# Designing a helical minibinder for Pseudomonas ChaB

The target was the cation transport regulator ChaB from Pseudomonas, or possibly one domain of it.

Target sequence: MISTTSNDSLAHVEEDEPARINALFYEADRLEESAYRLFNDSRRDAQTWQRFNEAKAMADAKRTEAYQAWMQLRRQPRR

Starting design, an 84-residue minibinder: SQKEINKLKKKSVKLREKFKKKLKKAKTKWAKRFILQKFVDELGLIQASKMYKNLSPEIKKQMDNFLVQLKIDFIEMVMSPNNQ

Predicted structure:
Amino acid sequence: MISTTSNDSLAHVEEDEPARINALFYEADRLEESAYRLFNDSRRDAQTWQRFNEAKAMADAKRTEAYQAWMQLRRQPRR
Amino acid sequence: SQKEINKLKKKSVKLREKFKKKLKKAKTKWAKRFILQKFVDELGLIQASKMYKNLSPEIKKQMDNFLVQLKIDFIEMVMSPNNQ
């Protein structure tokens, strides 16, 4: 079954990039919350700071990925 | 030298007090986290200074540990419900 009536699907695919970018920002927010959860009442040492730094860097990298995708979308002609 | 360590510590503590005042005015967790990021950035400028870079390895390790503790204590304030 090769032939398909997917013209409506292609129109939806053209709109999926904003949704994908929003998902990237959501994931960046999720990673950031996980980083901050490393700091609770149980730990106040350099190891916890290092783990936070690493987790926060992953969140920041995801946020940069989201931003770069947004900038690429912005460069494309709309509609 | 010990005089340079004391100068760097005093500068870092003064910076923390400046940002602690800002933190008390913050209304949302996101504002508090932004203030934390700015505090960390400013400490990074101190760590990038010529005076800091010229510290001996042992002294630099002591200063690094001191600054990490300042950041941890500040994060504790960021995470508390009323900055407490």

The site on ChaB was mostly helical. Its aromatic residues Y36, F39, W49 and F52 were accompanied by the charged E32, E33 and K56, and by a loop carrying R44 and D45.

From helix 2 of the starting binder, K29 and R33 formed salt bridges with target E33, while R33 and L36 lay against target Y36. From helix 4, V68, K71, I72 and I75 gathered around target W49, D73 paired with target R44, and M79 met target Y36.

Nothing here was measured: all structures were predicted, and each effect came from comparing how the modelled interfaces were rated. Every step made replacements in the working design, meaning the best so far, and was judged against it.

## The faces toward target Y36 and W49

Step 1 made R33P+L36F+I72T+I75K in the binder, which is expected to hurt greatly. The variant could not be placed reliably, so its contacts were unknown. Proline removed the charge that had paired with target E33 and may have distorted helix 2. I75K put a charge where isoleucine had rested on target F39, W49 and F52. Neither effect could be separated from the other replacements.

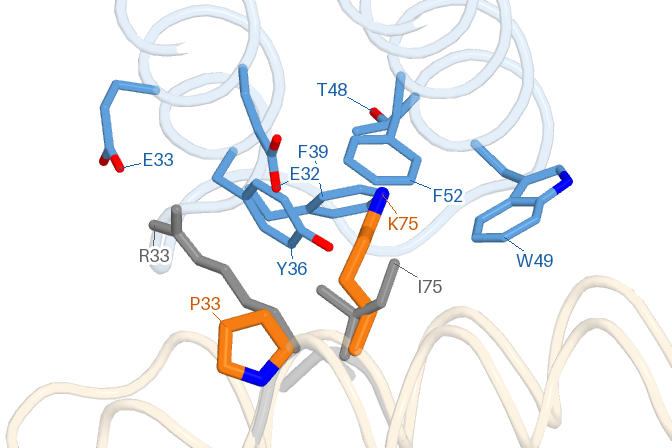
Binder I75K and R33P, overlaid on the earlier pose, with old side chains in gray, new ones in orange, and target residues including E33, Y36, F39 and W49 in blue. Each close-up shows one of several predicted models, with close polar atoms joined by dashes; the discussion ignores those that don't recur across predictions.

Step 2 tried K71L+I75Y, a pair expected to hurt. The binder settled in a different pose. Its K71 had touched target W49, whereas L71 also reached Y36 and F52. Binder position 75 left target F39, W49 and F52 for E32 and Y36. The larger, more polar tyrosine may have fitted poorly in the old spot, or the leucine may have favored another arrangement.

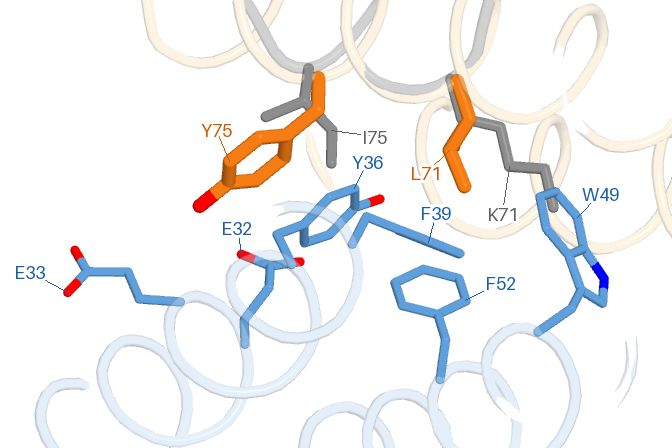
Binder I75Y and K71L near target E32, Y36, W49 and F52, with the old binder overlaid on the new pose.

In step 3 the replacements were L36M+K71L, and they are expected to hurt badly. No dependable complex emerged. Binder L36 had leaned on target Y36, and binder K71 on target W49. Lysine can lay its carbon chain along an aromatic ring while keeping its charge in water, an arrangement that leucine may have been unable to replace.

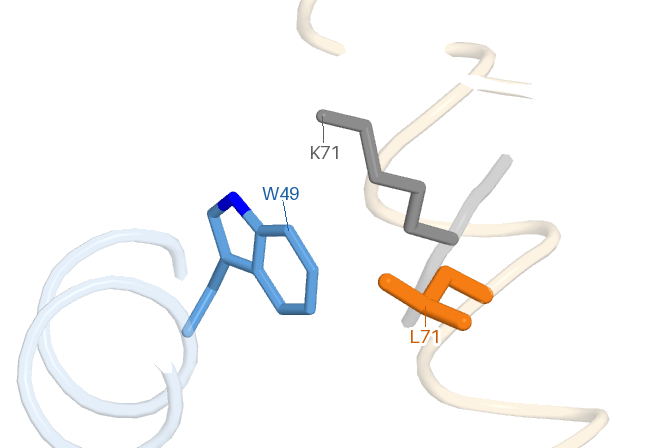
Binder K71L beside target W49.

Step 4 introduced V40L+V68W, which is expected to hurt severely. Binder V40 had only grazed target W49, while V68 had sat against target A46 and W49. The variant's position was uncertain. Both side chains grew, so crowding near target W49 was one possible cause.

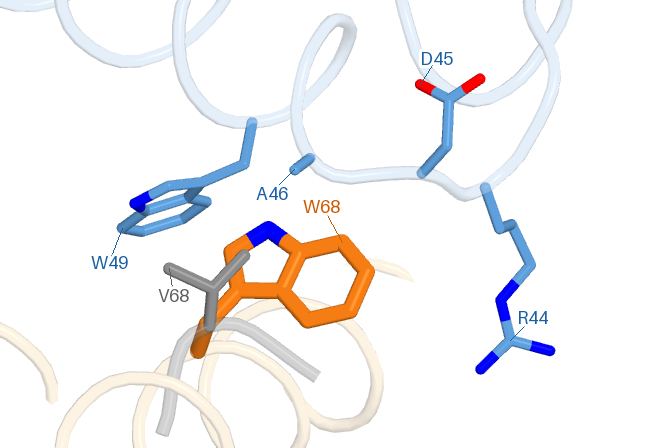
Binder V68W with target R44, D45, A46 and W49.

R33N+K71L, made in step 5, is expected to hurt a great deal. The prediction gave no trustworthy binding mode. Asparagine, short and neutral, could not keep the salt bridge from binder R33 to target E33 and probably covered less of target Y36. Every variant carrying K71L had fared poorly, though none had tested it alone.

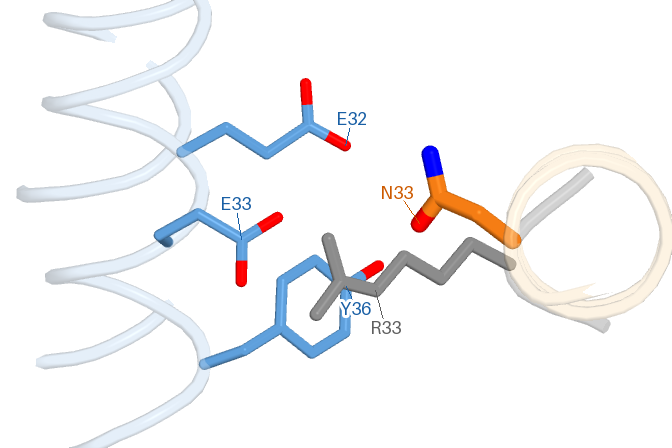
Binder R33N, superimposed on the earlier pose, near target E32, E33 and Y36.

## Around target R44 and the neighboring aromatics

Step 6 made N65D+E76D, which is expected to help. Binder position 65 had no lasting target contact before or after. Binder E76 had only brushed target R44, but D76 formed a salt bridge with it, suggesting that the shorter acid held its charge in a better place. A contribution from N65D could not be excluded.

Both replacements entered the working design. In its model, binder V40 rested on target W49, and binder M79 reached target F39 and R44 as well as Y36. Binder V68 and I72 had eased away from target W49, and binder I75 from target F52.

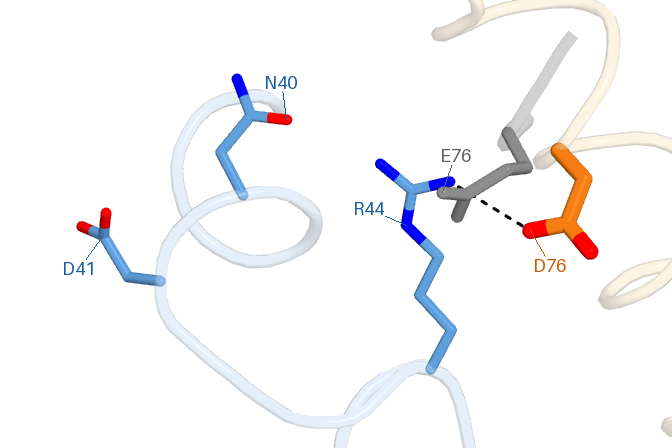
Binder E76D with target N40, D41 and R44.

Step 7 combined R33F+V40L+I72D+I75F, a set expected to hurt greatly. No reliable placement was found. R33F removed the charge facing target E33, and I75F added bulk against target F39 and W49. Binder I72 had lain along target R44 and D45, so an aspartate there may have been repelled by D45 despite the nearby arginine.

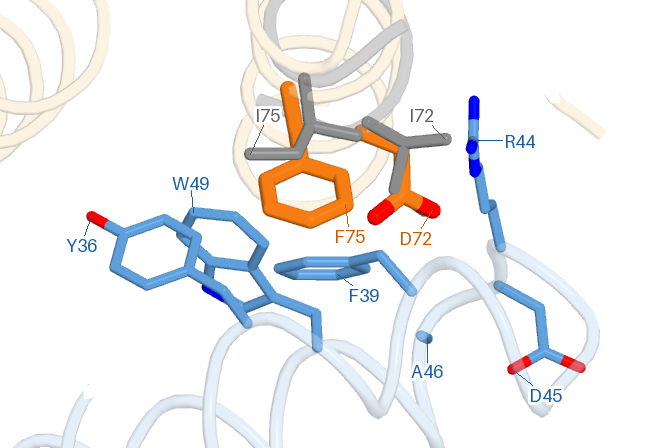
Binder I75F and I72D, overlaid on the earlier pose, near target F39, R44, D45 and W49.

Step 8 brought W30K+I75L+D76F+M79E, and the combination is expected to hurt. Binder position 30 lost a faint contact with target E33. Binder L75 kept target F39 and W49 and added F52. Binder F76 lay against target F39 and R44 without the salt bridge, and E79 kept only target Y36. Binder V68 and I72 regained target W49, with I72 also meeting F39. The added packing apparently did not make up for the lost charge pair and methionine contacts.

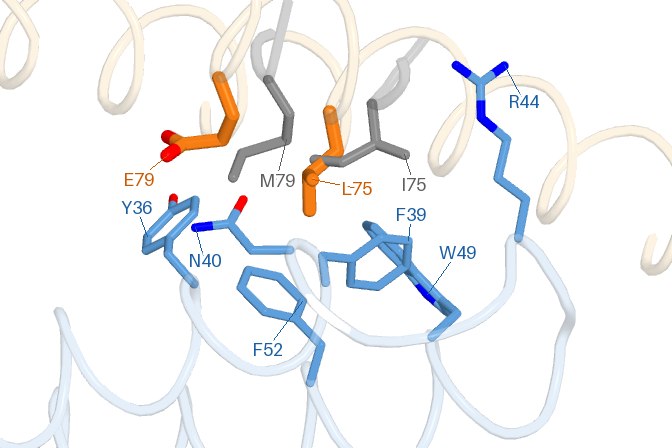
Binder I75L and M79E among target Y36, F39, R44, W49 and F52.

## Across binder helices 2 and 4

For step 9 the replacements were R33W+L36K+V40M+D76Y, which are expected to hurt severely. The binder had no well-defined position. The charges that had paired with target E33 and R44 were gone, and a lysine replaced the leucine on target Y36. Large aromatic side chains seemed poor substitutes for the salt bridges, at least in this combination.

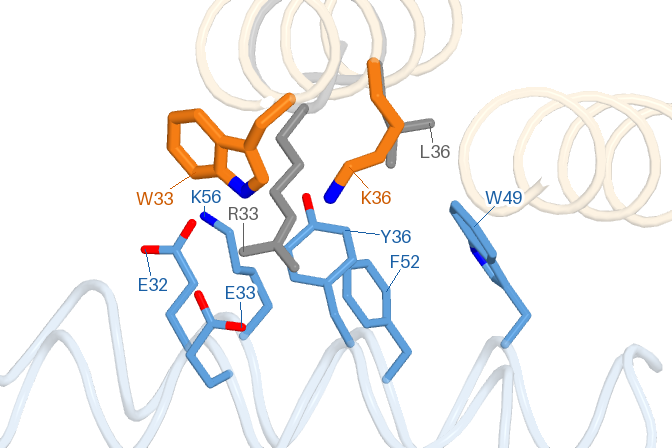
Binder R33W and L36K, set onto the earlier pose, near target E32, E33, Y36 and F52.

Step 10, L36Y+I72P, is expected to hurt badly. The prediction was too uncertain to show new contacts. Proline lacks the backbone hydrogen that a helix needs, and it may have disturbed helix 4 where binder I72 had met target R44 and D45. The binder's new tyrosine may also have been too bulky against target Y36.

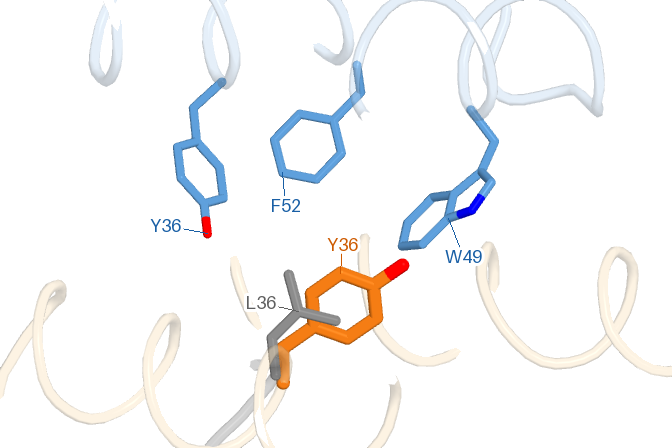
Binder L36Y, overlaid on the earlier pose, beside target Y36, W49 and F52.

Step 11 replaced two lysines with K29R+K71G, and this is expected to hurt greatly. No credible complex was predicted. Arginine kept the charge that binder K29 had offered target E33, though in a different shape. Glycine removed the side chain lying on target W49 and tends to loosen helices, which made it the likelier, but unproven, cause.

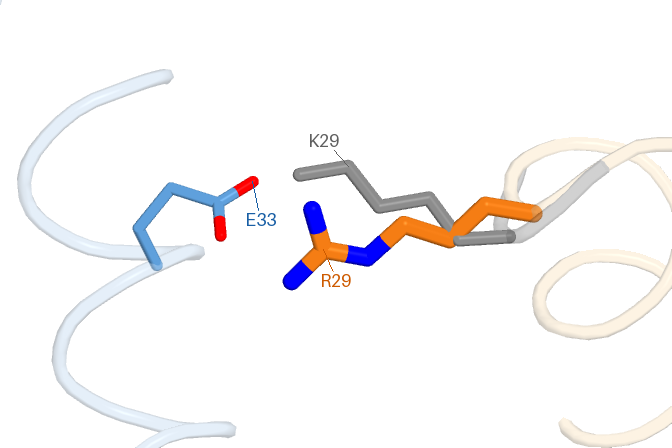
Binder K29R, superimposed on the earlier pose, with target E33.

K71I+M79V followed in step 12 and is expected to hurt a great deal. The variant's placement was unresolved. Valine probably could not span target Y36, F39 and R44 as binder M79 had, and isoleucine may have suited target W49 less than lysine did. Both new residues also branch close to the backbone, which helices tend to disfavor.

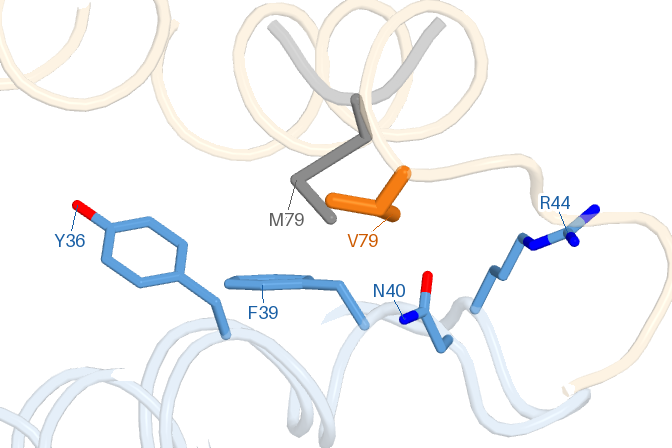
Binder M79V with target Y36, F39, N40 and R44.

Step 13 tested D76W+M79Q, a pair expected to hurt severely. Binder W76 rested on target R44 but could not form a salt bridge. Binder Q79 touched target Y36 and hydrogen-bonded to its backbone, while losing F39 and R44. Target W49 gained binder V68 and I72 but lost V40, and target F52 gained binder I75. As in step 8, an aromatic at binder position 76 appeared to serve less well than the acid, although M79 changed both times too.

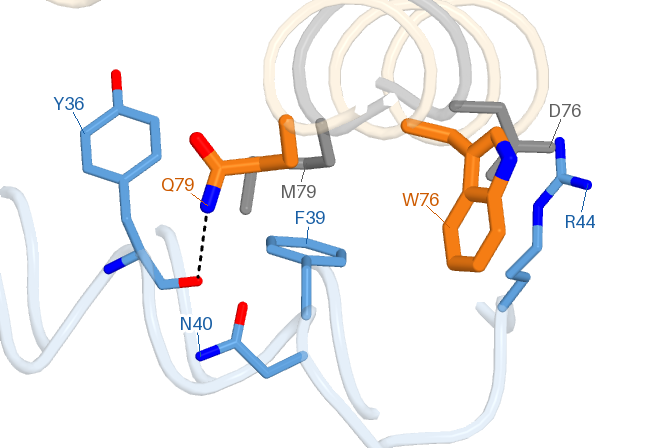
Binder M79Q and D76W near target Y36, F39, N40 and R44.

## The target loop and the helical surface beside it

Step 14 made R33M+K71R+I72M+I75F, which is expected to hurt greatly. The binder could not be located with confidence. Methionine at binder position 33 had no charge for target E33, and the other replacements reshaped the surface facing target F39, R44, D45 and W49. The former contacts did not single out a cause.

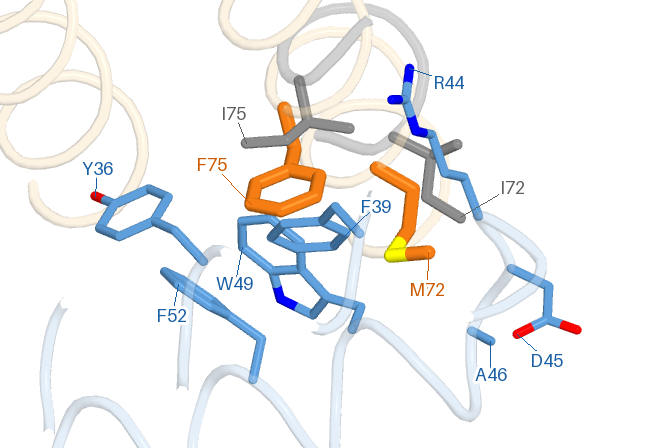
Binder I75F and I72M, set onto the earlier pose, near target F39, R44, D45 and W49.

Step 15 made Q37E+V40A+V68L+I72F, a set expected to help. Binder Q37 had scarcely reached target K56. E37 formed a salt bridge with it and a hydrogen bond to target Y36, though it sat near the like charge of target E32. Binder R33 gained a salt bridge to that same E32, perhaps easing the repulsion.

Binder A40 stayed on target W49, and binder L68 touched target D45 as well as A46. Binder F72 kept the isoleucine's contacts with target R44 and D45, added F39 and T48, and made a backbone hydrogen bond with R44. The ring seemed to fill the space beside the loop more fully, but no replacement could be credited alone. All four joined the working design.

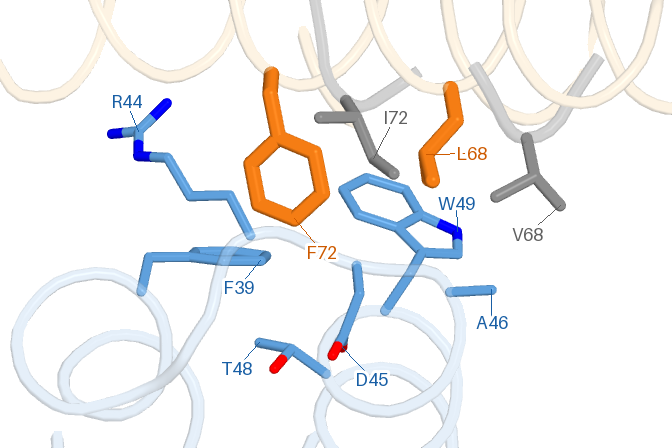
Binder I72F and V68L with target F39, R44, D45, A46 and T48.

Step 16 applied E37W+L68N+F72N+D76W, which is expected to hurt badly. No convincing pose was obtained. Tryptophans replaced the acids paired with target K56 and R44, and polar asparagines replaced the hydrophobic residues along the target loop, so charge pairing and packing probably suffered together.

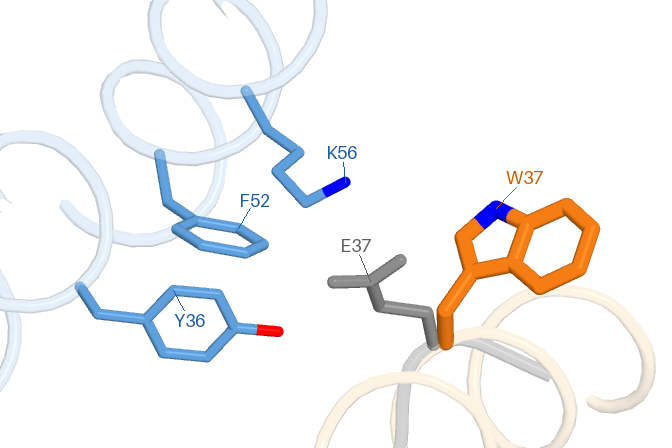
Binder E37W, overlaid on the earlier pose, near target Y36, F52 and K56.

## The whole interface

The best design overall came from step 15 and carried Q37E+V40A+N65D+V68L+I72F+E76D. Relative to the start, these replacements together are expected to help greatly, and the interface was predicted with confidence.

Final design: SQKEINKLKKKSVKLREKFKKKLKKAKTKWAKRFILEKFADELGLIQASKMYKNLSPEIKKQMDDFLLQLKFDFIDMVMSPNNQ

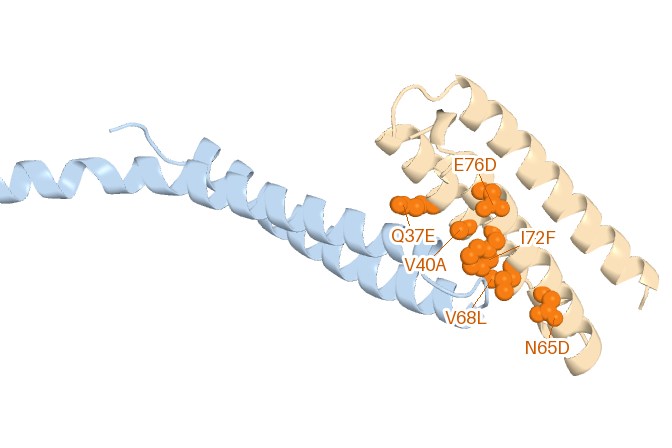
The whole final complex, with the target in pale blue, the binder in pale orange, and side chains that differ from the start as orange spheres.

The predictions favored hydrophobic packing bordered by matched charges. On binder helix 2, that meant positive K29 and R33 toward the target's E32 and E33 patch, leucine at 36 on target Y36, an acid at 37 for target K56, and a small side chain at 40 against target W49. On helix 4, it meant leucine at 68 and phenylalanine at 72 along the target loop, lysine at 71 on target W49, isoleucine at 75 on target F39 and W49, and aspartate at 76 for target R44. Binder M79 was retained, although it was not among the main final contacts.

The predictions disfavored binders with proline or glycine in the contacting helices, without R33, K71 or M79, with larger residues at 40 or tryptophan at 68, with small polar residues at 72, or with aromatics at 75 or 76. Every step changed several residues, so these preferences were inferred from combinations.